Reading a nanobody interface, side chain by side chain

The target is a DUF4145 domain-containing protein from Pseudomonadota, possibly just one domain of it: MQSELFENELEQSTELLRTGYVTAAAVIAGVVLETHIRTLCNERDIQIGKLDKMNSDLAKANVYNLSVQKRITAIADIRNKAAHGRTTEFVESDVVDMISYIQRFLSDYP

The starting binder is a nanobody of 112 residues: EVQLVESGGGLVQAGGSLRLSCVASGINSNIDNMAWYRQPPGNERDWVATILGDAIYYADSVKGRFTVSRDNAKNTLYLQMNSLEPEDTATYYCWDYGNEIWGQGTLVTVSS

Backbone model:
């Protein structure tokens, strides 16, 4: 059920990117990422908080490894820029990579 | 040239409500794909809400309290803010995703 909701929003993010709305795509993809990270934390009784802390705690709990943690950190930077309105600090290819990885992440860590 | 003008900010007591307006004008202006952002004093600008066609998304911190709507006839985007808290104090900006422009901002101050 949550996977279906995230897939619909991520599909919307992909369509936004395809039609030239790069910042909107990053915002929506960022919502998908943070929501899923929060879900993973809740399922494991890990405290909800800032994205970077939740990411670190999930890795410490061996939900995923350091390589995954580093990728989440990198795409969270794009999400932070979009969320802070720093619209000139990322480009379309950054958001393509972000969405692609989030799709894989949702599949690998349901 | 597309311009965005926000209005409706002011001083309000905690628990109160305000409605902000963002009027878009100029050739190729529309309010189809818009966002609200806010900048608290001394802090970075933060995303509040996004409207993309019929889809509306909210930041967790405002979900259930804020509502975005539009009036196409007036080319105006609204942000209805209810149950205001001191942490909602900020300058509120509208952003046009298509034209990639900001409005001038409108200040909202929520007193405790």
């Amino acid at each position: 059920m949550q996977s279906e909701l995230f897939e619909n929003e991520l599909e919307q993010s992909t369509e936004l990117l395809r039609t030239g709305y790069v910042t909107a795509a990053a915002v929506i993809a960022g919502v998908v990422l943070e929501t899923h990270i929060r879900t993973l934390c809740n399922e494991r009784d890990i405290q909800i908080g800032k994205l970077d802390k939740m990411n670190s705690d999930l890795a410490k709990a061996n939900v995923y490894n350091l390589s995954v943690q580093k990728r989440i950190t990198a795409i969270a930077d794009i999400r932070n820029k979009a969320a802070h309105g720093r619209t000139t600090e990322f480009v379309e290819s950054d958001v393509v990579d972000m969405i692609s990885y989030i799709q894989r992440f949702l599949s690998d860590y349901p | 040239e597309v311009q965005l003008v926000e209005s409706g900010g002011g001083l309000v007591q905690a628990g109160g409500s305000l409605r902000l307006s963002c009027v878009a004008s100029g050739i190729n202006s529309n309010i189809d794909n818009m966002a609200w952002y806010r900048q608290p004093p001394g802090n970075e600008r933060d995303w509040v809400a996004t409207i993309l066609g019929d889809a509306i998304y909210y930041a967790d911190s405002v979900k259930g309290r804020f509502t975005v709507s539009r009036d196409n006839a007036k080319n105006t985007l609204y942000l209805q803010m209810n149950s205001l808290e001191p942490e909602d104090t900020a300058t509120y900006y509208c952003w046009d995703y298509g034209n990639e422009i900001w409005g001038q901002g409108t200040l909202v101050t929520v007193s405790s």

Residues are numbered sequentially along each chain, without an antibody numbering scheme. Every structure here is a prediction, and every effect on binding is a computational judgment of the modelled interface, with nothing measured.

The site is largely helical. The target offers a mostly nonpolar patch of Leu16, Thr23, Ala24, Val27, Ile28 and Val31, bordered by Glu9, Gln12 and the loop residue Tyr21. The nanobody meets it with Asn33 in CDR1, Leu52 and Tyr57 in CDR2, Tyr97 in CDR3 and the framework's Trp47. Other framework residues hold the target's stretch from Ala82 to Gly85. Each candidate makes its replacements in the binder, building on the best design so far, and is compared with that design.

What happens with phenylalanine in place of Asn33 and histidine in place of Trp95? Computed binding goes up, and both replacements are carried forward. Phe33 gives up the asparagine's hydrogen bond to the target's Tyr21, but still lies against that ring and now reaches Leu16. His95 only grazes the target's Thr87, where the tryptophan rested. Elsewhere, the binder's Glu100 gains a hydrogen bond to Thr23, while its Leu52 leaves Ala24 and its Tyr97 leaves Tyr21. A nonpolar side chain plausibly suits the Leu16 surface, though neither replacement can be credited alone.

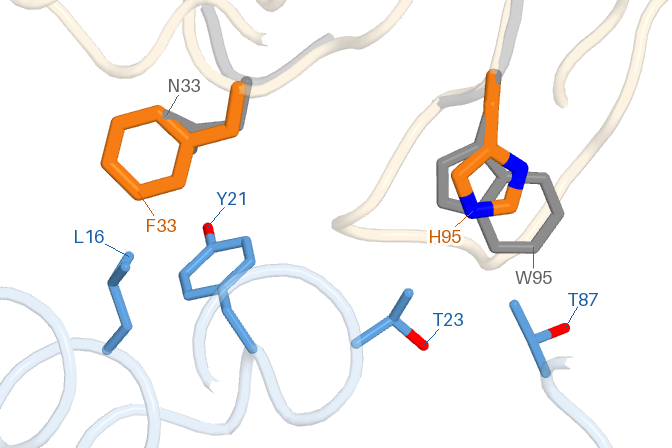
Phenylalanine in place of Asn33 and histidine in place of Trp95, with old side chains gray, new ones orange, and the target's Leu16, Tyr21, Thr23 and Thr87 blue. These views use one predicted model apiece and draw its polar contacts as dashes; some don't hold up in repeat predictions, and the text doesn't count them.

How about valine in place of Phe33, with threonine in place of Leu52? This candidate outperforms in silico and becomes the best design so far. Val33 touches the target's Leu16 and Tyr21 just as the ring did, and Thr52 keeps Leu16 while letting go of Ile28. The contacts alone do not explain the gain; perhaps two compact, branched side chains fit around Leu16 more comfortably.

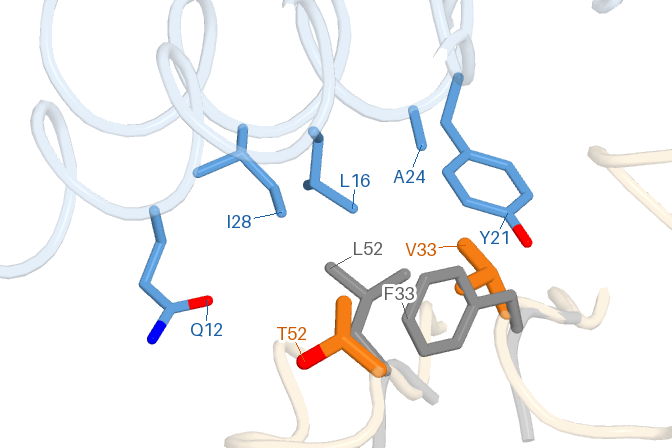
Valine in place of Phe33 and threonine in place of Leu52, with target residues Gln12, Leu16, Tyr21, Ala24 and Ile28.

What comes of histidine in place of Tyr57 and tryptophan in place of Tyr97? The pair is disfavored by the calculation and is dropped. His57 keeps the tyrosine's contacts with the target's Glu9 and Ile28, and both it and Thr52 gain hydrogen bonds to Gln12. Trp97 extends from the target's Thr23 and Ala24 onto Val27. The reason for the loss is not evident, a reminder that added contacts need not mean a better interface.

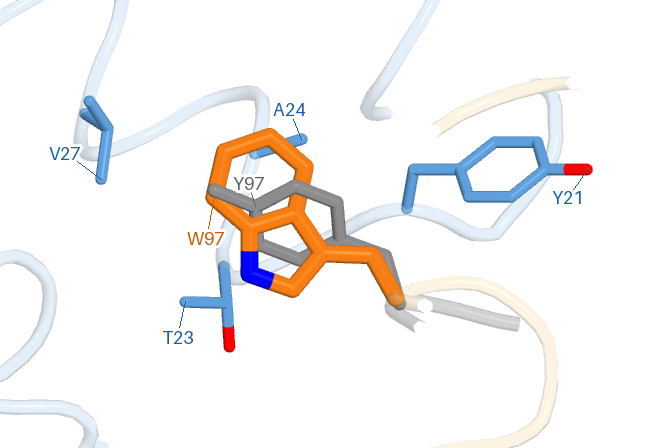
Tryptophan in place of Tyr97, beside target residues Tyr21, Thr23, Ala24 and Val27.

Where do serine in place of Val33 and phenylalanine in place of Tyr57 lead? Computed binding goes down sharply, so neither stays. The nanobody shifts on the target, and neither new residue finds a lasting contact, where Val33 had Leu16 and Tyr21, and Tyr57 had Glu9 and Ile28. Losing nonpolar surface at one position and a hydroxyl at the other may loosen both sides of the patch.

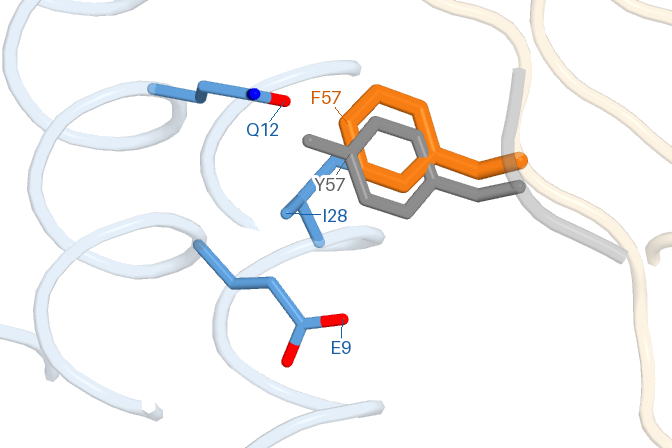
Phenylalanine in place of Tyr57, with the target's Glu9, Gln12 and Ile28.

And leucine in place of Val33, with serine in place of Thr52? The candidate underperforms in silico and is set aside. Leu33 adds the target's Ala24 to Leu16 and Tyr21. Ser52, lacking threonine's methyl group, leaves Leu16 and forms hydrogen bonds with Gln12 instead. Exposed polar groups compete with water, so those bonds may not repay the lost packing, although the larger leucine could also be responsible.

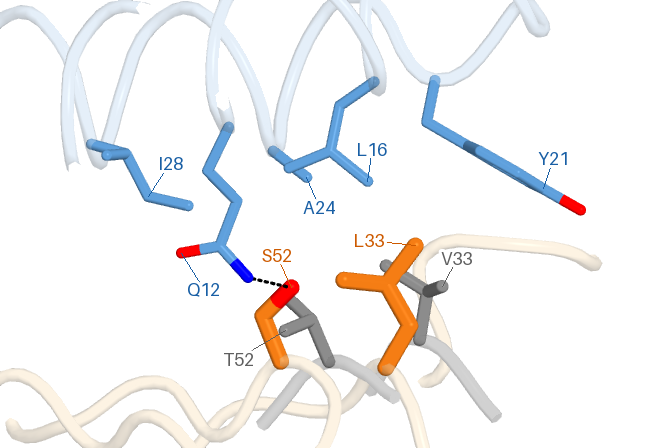
Leucine in place of Val33 and serine in place of Thr52, among target residues Gln12, Leu16, Tyr21, Ala24 and Ile28.

What does the calculation make of isoleucine in place of Thr52 and glutamate in place of Tyr57? It strongly disfavors them, and they go no further. No reliable binding arrangement emerges, so there are no new contacts to read. Tyr57 had lain against the target's Glu9 and Ile28, and a carboxylate would be expected to suit neither an acid nor a hydrocarbon. Isoleucine's effect near Leu16 cannot be separated out.

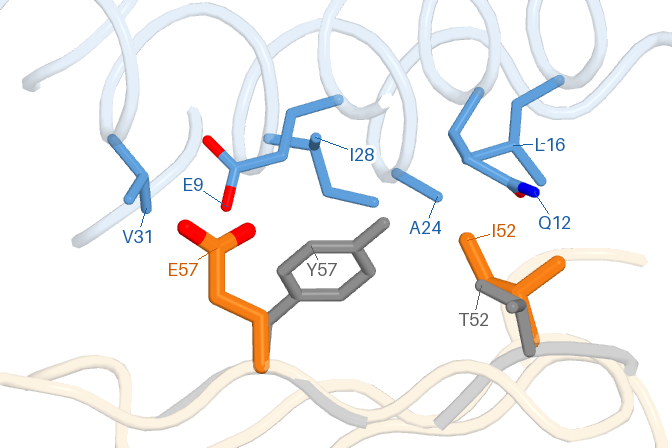
Glutamate in place of Tyr57 and isoleucine in place of Thr52, overlaid on the earlier design's pose with the target's Glu9, Gln12, Leu16, Ala24, Ile28 and Val31.

How does the opposite charge fare, arginine in place of Tyr57, together with asparagine in place of Thr52? Computed binding again falls a long way, and the pair is discarded. The nanobody cannot be placed with any certainty. Arginine could in principle pair with the target's Glu9, but this candidate also removes the ring over Ile28 and the methyl group near Leu16, which may matter more.

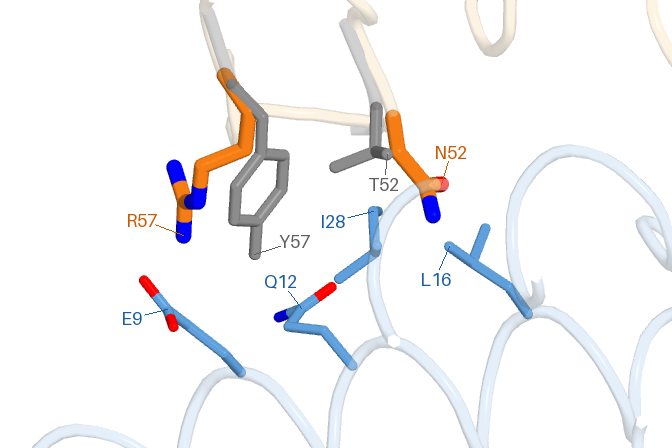
Arginine in place of Tyr57 and asparagine in place of Thr52, overlaid on the earlier design's pose with the target's Glu9, Gln12, Leu16 and Ile28.

What follows from asparagine in place of Asp54 and leucine in place of His95? This candidate is favored by the calculation, and both replacements join the best design so far. Position 54 only brushes the target's Gln12 before and after, and neither residue at 95 holds on to the target, so direct contacts offer no explanation. Removing a negative charge near a helix bearing Glu9 might help, as might different packing within the nanobody. In this model, Tyr57 hydrogen-bonds to Gln12.

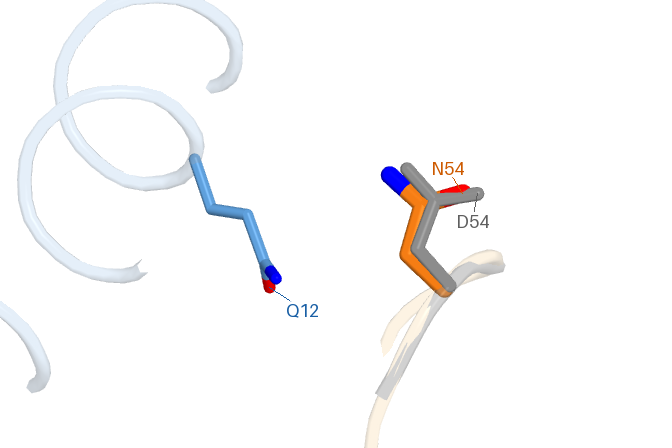
Asparagine in place of Asp54, near the target's Gln12.

What about aspartate back in place of Asn54, with isoleucine in place of Tyr57? The result underperforms badly in silico and is not kept. Asp54 loses even the faint touch on the target's Gln12. Ile57 meets the target's Ile28 and Val31 but gives up Glu9 and the hydrogen bond to Gln12, and the framework's Tyr37 comes off the target's His84. A purely nonpolar side chain seems to serve only part of the surface that tyrosine spans.

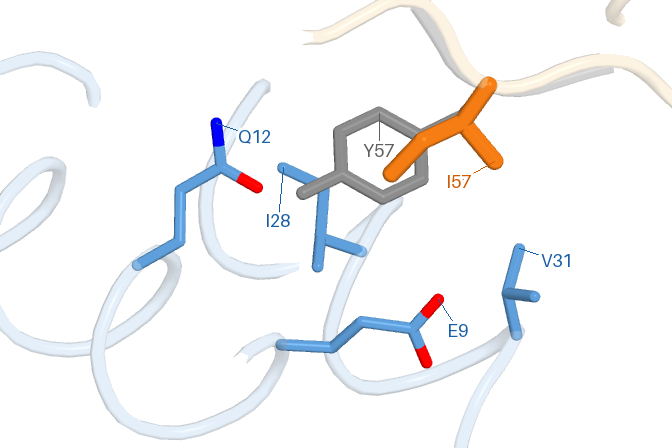
Isoleucine in place of Tyr57, with target residues Glu9, Gln12, Ile28 and Val31.

What is the effect of serine in place of Thr50 and phenylalanine in place of Tyr57? Computed binding drops steeply, and the best design so far stands. Serine, like threonine, hardly reaches the target's Val27. Phe57 keeps Ile28 but loses Glu9 and, having no hydroxyl, the bond to Gln12. The visible losses point to position 57, though serine may also alter the support for CDR2.

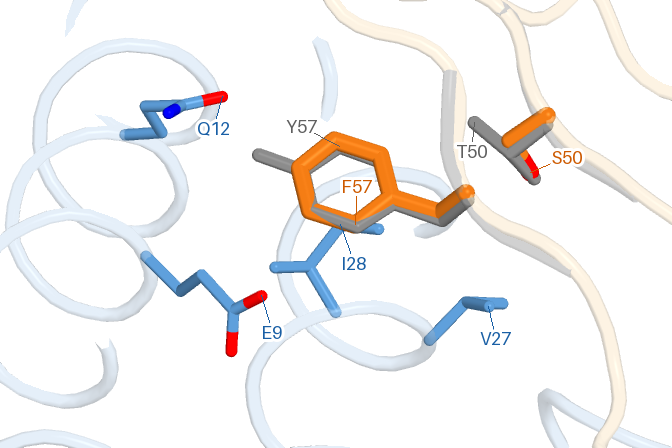
Phenylalanine in place of Tyr57 and serine in place of Thr50, with the target's Glu9, Gln12, Val27 and Ile28.

How does the interface respond to valine in place of Thr50 and leucine in place of Thr52? The candidate is heavily disfavored by the calculation and left behind. Val50 now rests on the target's Val27, and Leu52 spreads from Leu16 to Gln12 and Ile28. In the framework, Glu44 gains a salt bridge to the target's Arg86, while Asp46 loses its hydrogen bond to His84. Extra bulk in CDR2 may change how the nanobody sits, but the contacts hardly account for so large a loss.

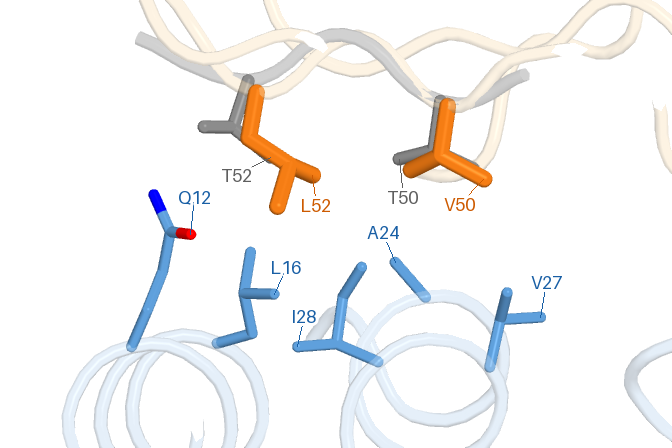
Leucine in place of Thr52 and valine in place of Thr50, with target residues Gln12, Leu16, Ala24, Val27 and Ile28.

What do we get from arginine in place of Tyr57 and glycine in place of Tyr97? Computed binding goes far down, and neither is retained. The prediction settles on no dependable complex. The ring that spanned the target's Glu9, Gln12 and Ile28 and the ring over Thr23 and Ala24 disappear together, so we cannot apportion the loss.

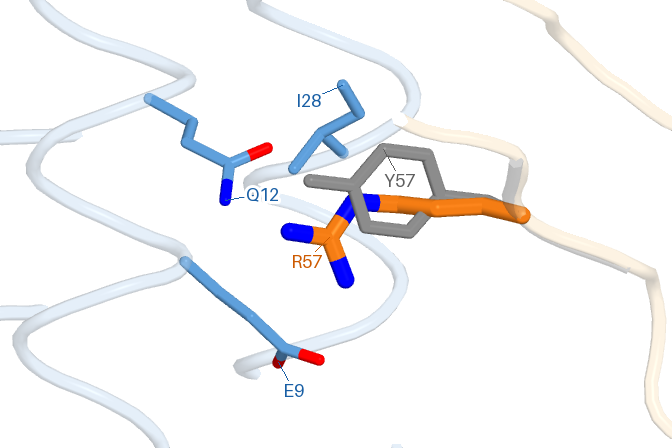
Arginine in place of Tyr57, overlaid on the earlier design's pose with the target's Glu9, Gln12 and Ile28.

And lysine in place of Tyr57, alongside serine in place of Thr52? This pair underperforms by a wide margin in silico and is also dropped. Again the nanobody's position is uncertain. Serine lacks the methyl group that threonine can offer the target's Leu16, and flexible lysine is probably a poor substitute for a ring on Ile28, even with Glu9 nearby.

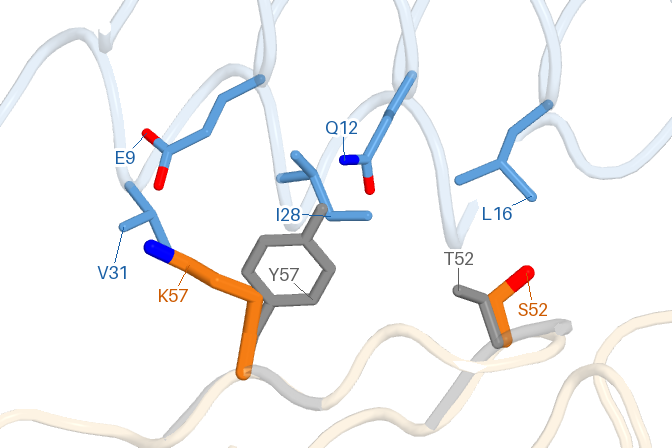
Lysine in place of Tyr57 and serine in place of Thr52, overlaid on the earlier design's pose with the target's Glu9, Gln12, Leu16, Ile28 and Val31.

What happens in CDR3 with phenylalanine in place of Tyr97 and alanine in place of Gly98? The calculation disfavors the candidate, so it is not adopted. Phe97 covers the target's Thr23 and Ala24 as before, and position 98 still just skims Tyr21. The binder's Glu44 gains a salt bridge to Arg86, and its Glu100 gains hydrogen bonds to Thr23 and Thr87. None of this explains a decline; the loop may prefer glycine's freedom or tyrosine's hydroxyl.

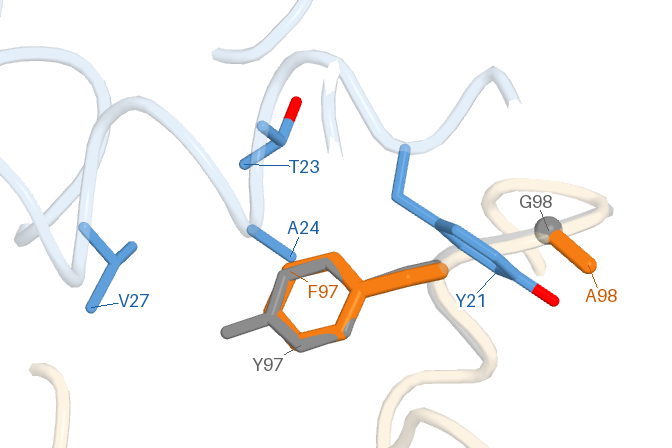
Phenylalanine in place of Tyr97 and alanine in place of Gly98, with target residues Tyr21, Thr23, Ala24 and Val27.

How do proline in place of Val33 and phenylalanine in place of Tyr57 compare? Computed binding goes down, and the pair is set aside. Pro33 touches the target's Leu16 and Tyr21, whereas Val33 in the best design so far touches only Tyr21. Phe57 keeps Glu9 and Ile28 but cannot bond to Gln12, and the binder's Tyr37 slips off His84. The loss is milder than in the other Phe57 candidates, suggesting that the accompanying replacement matters too.

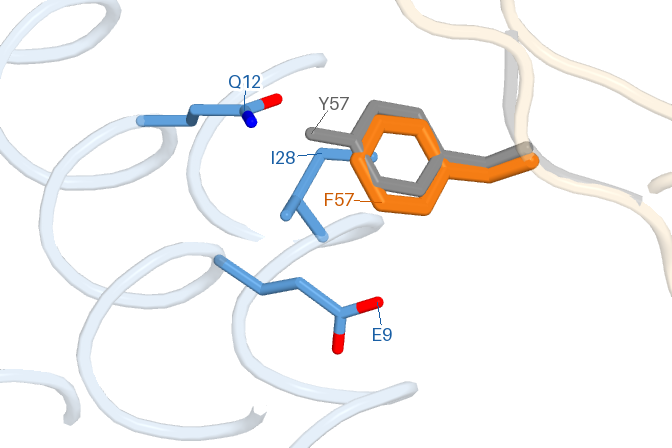
Phenylalanine in place of Tyr57, beside the target's Glu9, Gln12 and Ile28.

What of phenylalanine in place of Val33 and tyrosine in place of Thr52? The candidate is strongly disfavored by the calculation and is discarded. No trustworthy arrangement replaces the one with Val33 on the target's Tyr21 and Thr52 on Leu16. Phe33 was accommodated earlier alongside Leu52, so the likelier trouble is Tyr52, or two rings crowding the same patch.

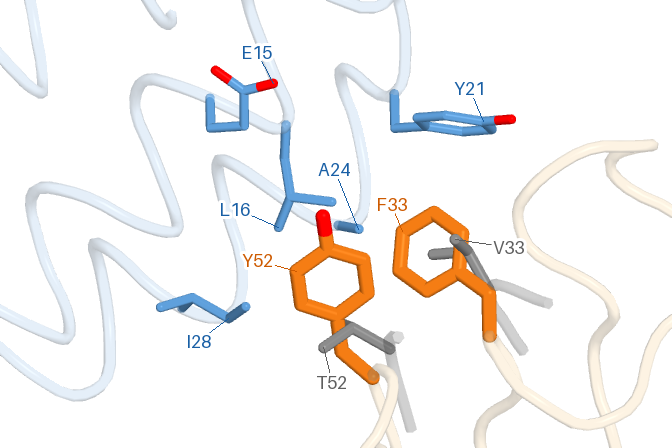
Phenylalanine in place of Val33 and tyrosine in place of Thr52, with target residues Glu15, Leu16, Tyr21, Ala24 and Ile28.

What results from tyrosine in place of Thr50 and glycine in place of Tyr97? Computed binding is essentially unchanged, and the best design so far stays. Gly97 gives up the target's Thr23 and Ala24 and only grazes Tyr21, but Tyr50 covers Ala24 and Val27, which threonine scarcely approached. The binder's Glu100 picks up Thr23 and Thr87, while its Asp46 loses the bond to His84. A ring from CDR2 appears to stand in for the one removed from CDR3.

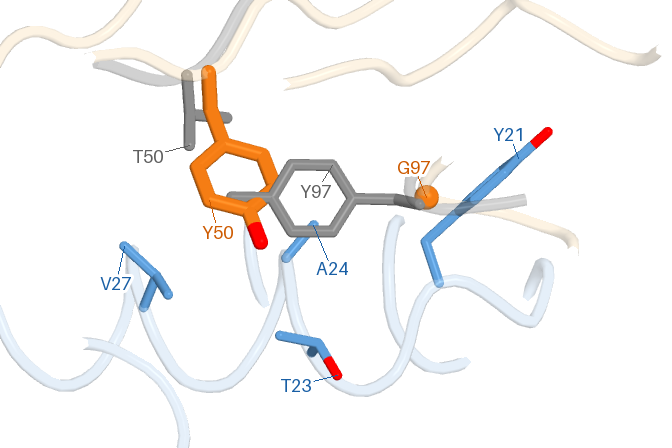
Glycine in place of Tyr97 and tyrosine in place of Thr50, with the target's Tyr21, Thr23, Ala24 and Val27.

The best design overall carries Val33, Thr52, Asn54 and Leu95. It far outperforms the starting nanobody in silico, and its interface is predicted with confidence.

Its sequence is: EVQLVESGGGLVQAGGSLRLSCVASGINSNIDVMAWYRQPPGNERDWVATITGNAIYYADSVKGRFTVSRDNAKNTLYLQMNSLEPEDTATYYCLDYGNEIWGQGTLVTVSS

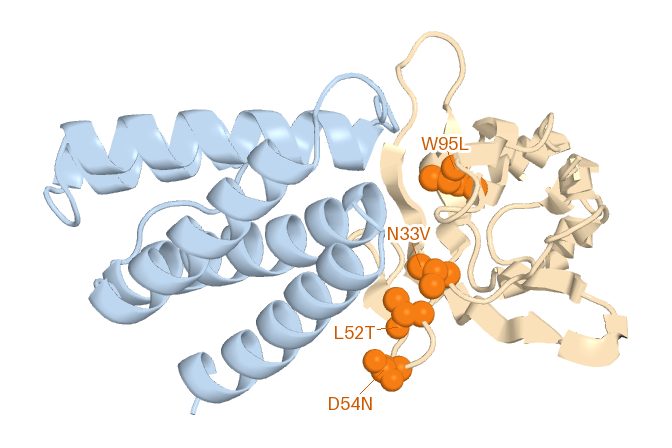
The whole final complex, with the target pale blue, the binder pale orange and the side chains that differ from the start shown as orange spheres.

So what does this target want from a binder? The predicted interface rests on a framework grip, whose residues are never varied here. The binder's Trp47 lies on the target's Val27, Val31 and Ala83, with a backbone hydrogen bond to Ala83. Its Tyr37, Glu44, Arg45, Asp46 and Trp102 hold the stretch from Ala82 to Gly85, especially His84, and its Asp60 forms a salt bridge with the target's Arg38.

In the loops, the predictions favor tyrosine at 57, which can both cover the target's Ile28 and bond to Gln12 beside Glu9. Every candidate that replaces it loses ground, though always with a second replacement present. They also favor compact, branched residues near the target's Tyr21 and Leu16, namely valine at 33 and threonine at 52, and a ring over Ala24, supplied by Tyr97 or apparently by Tyr50. Asn54 and Leu95 are favored as a pair, for reasons the contacts leave open. The calculations argue against charge at 57, against large rings at both 33 and 52, and against trusting a replacement simply because it adds contacts.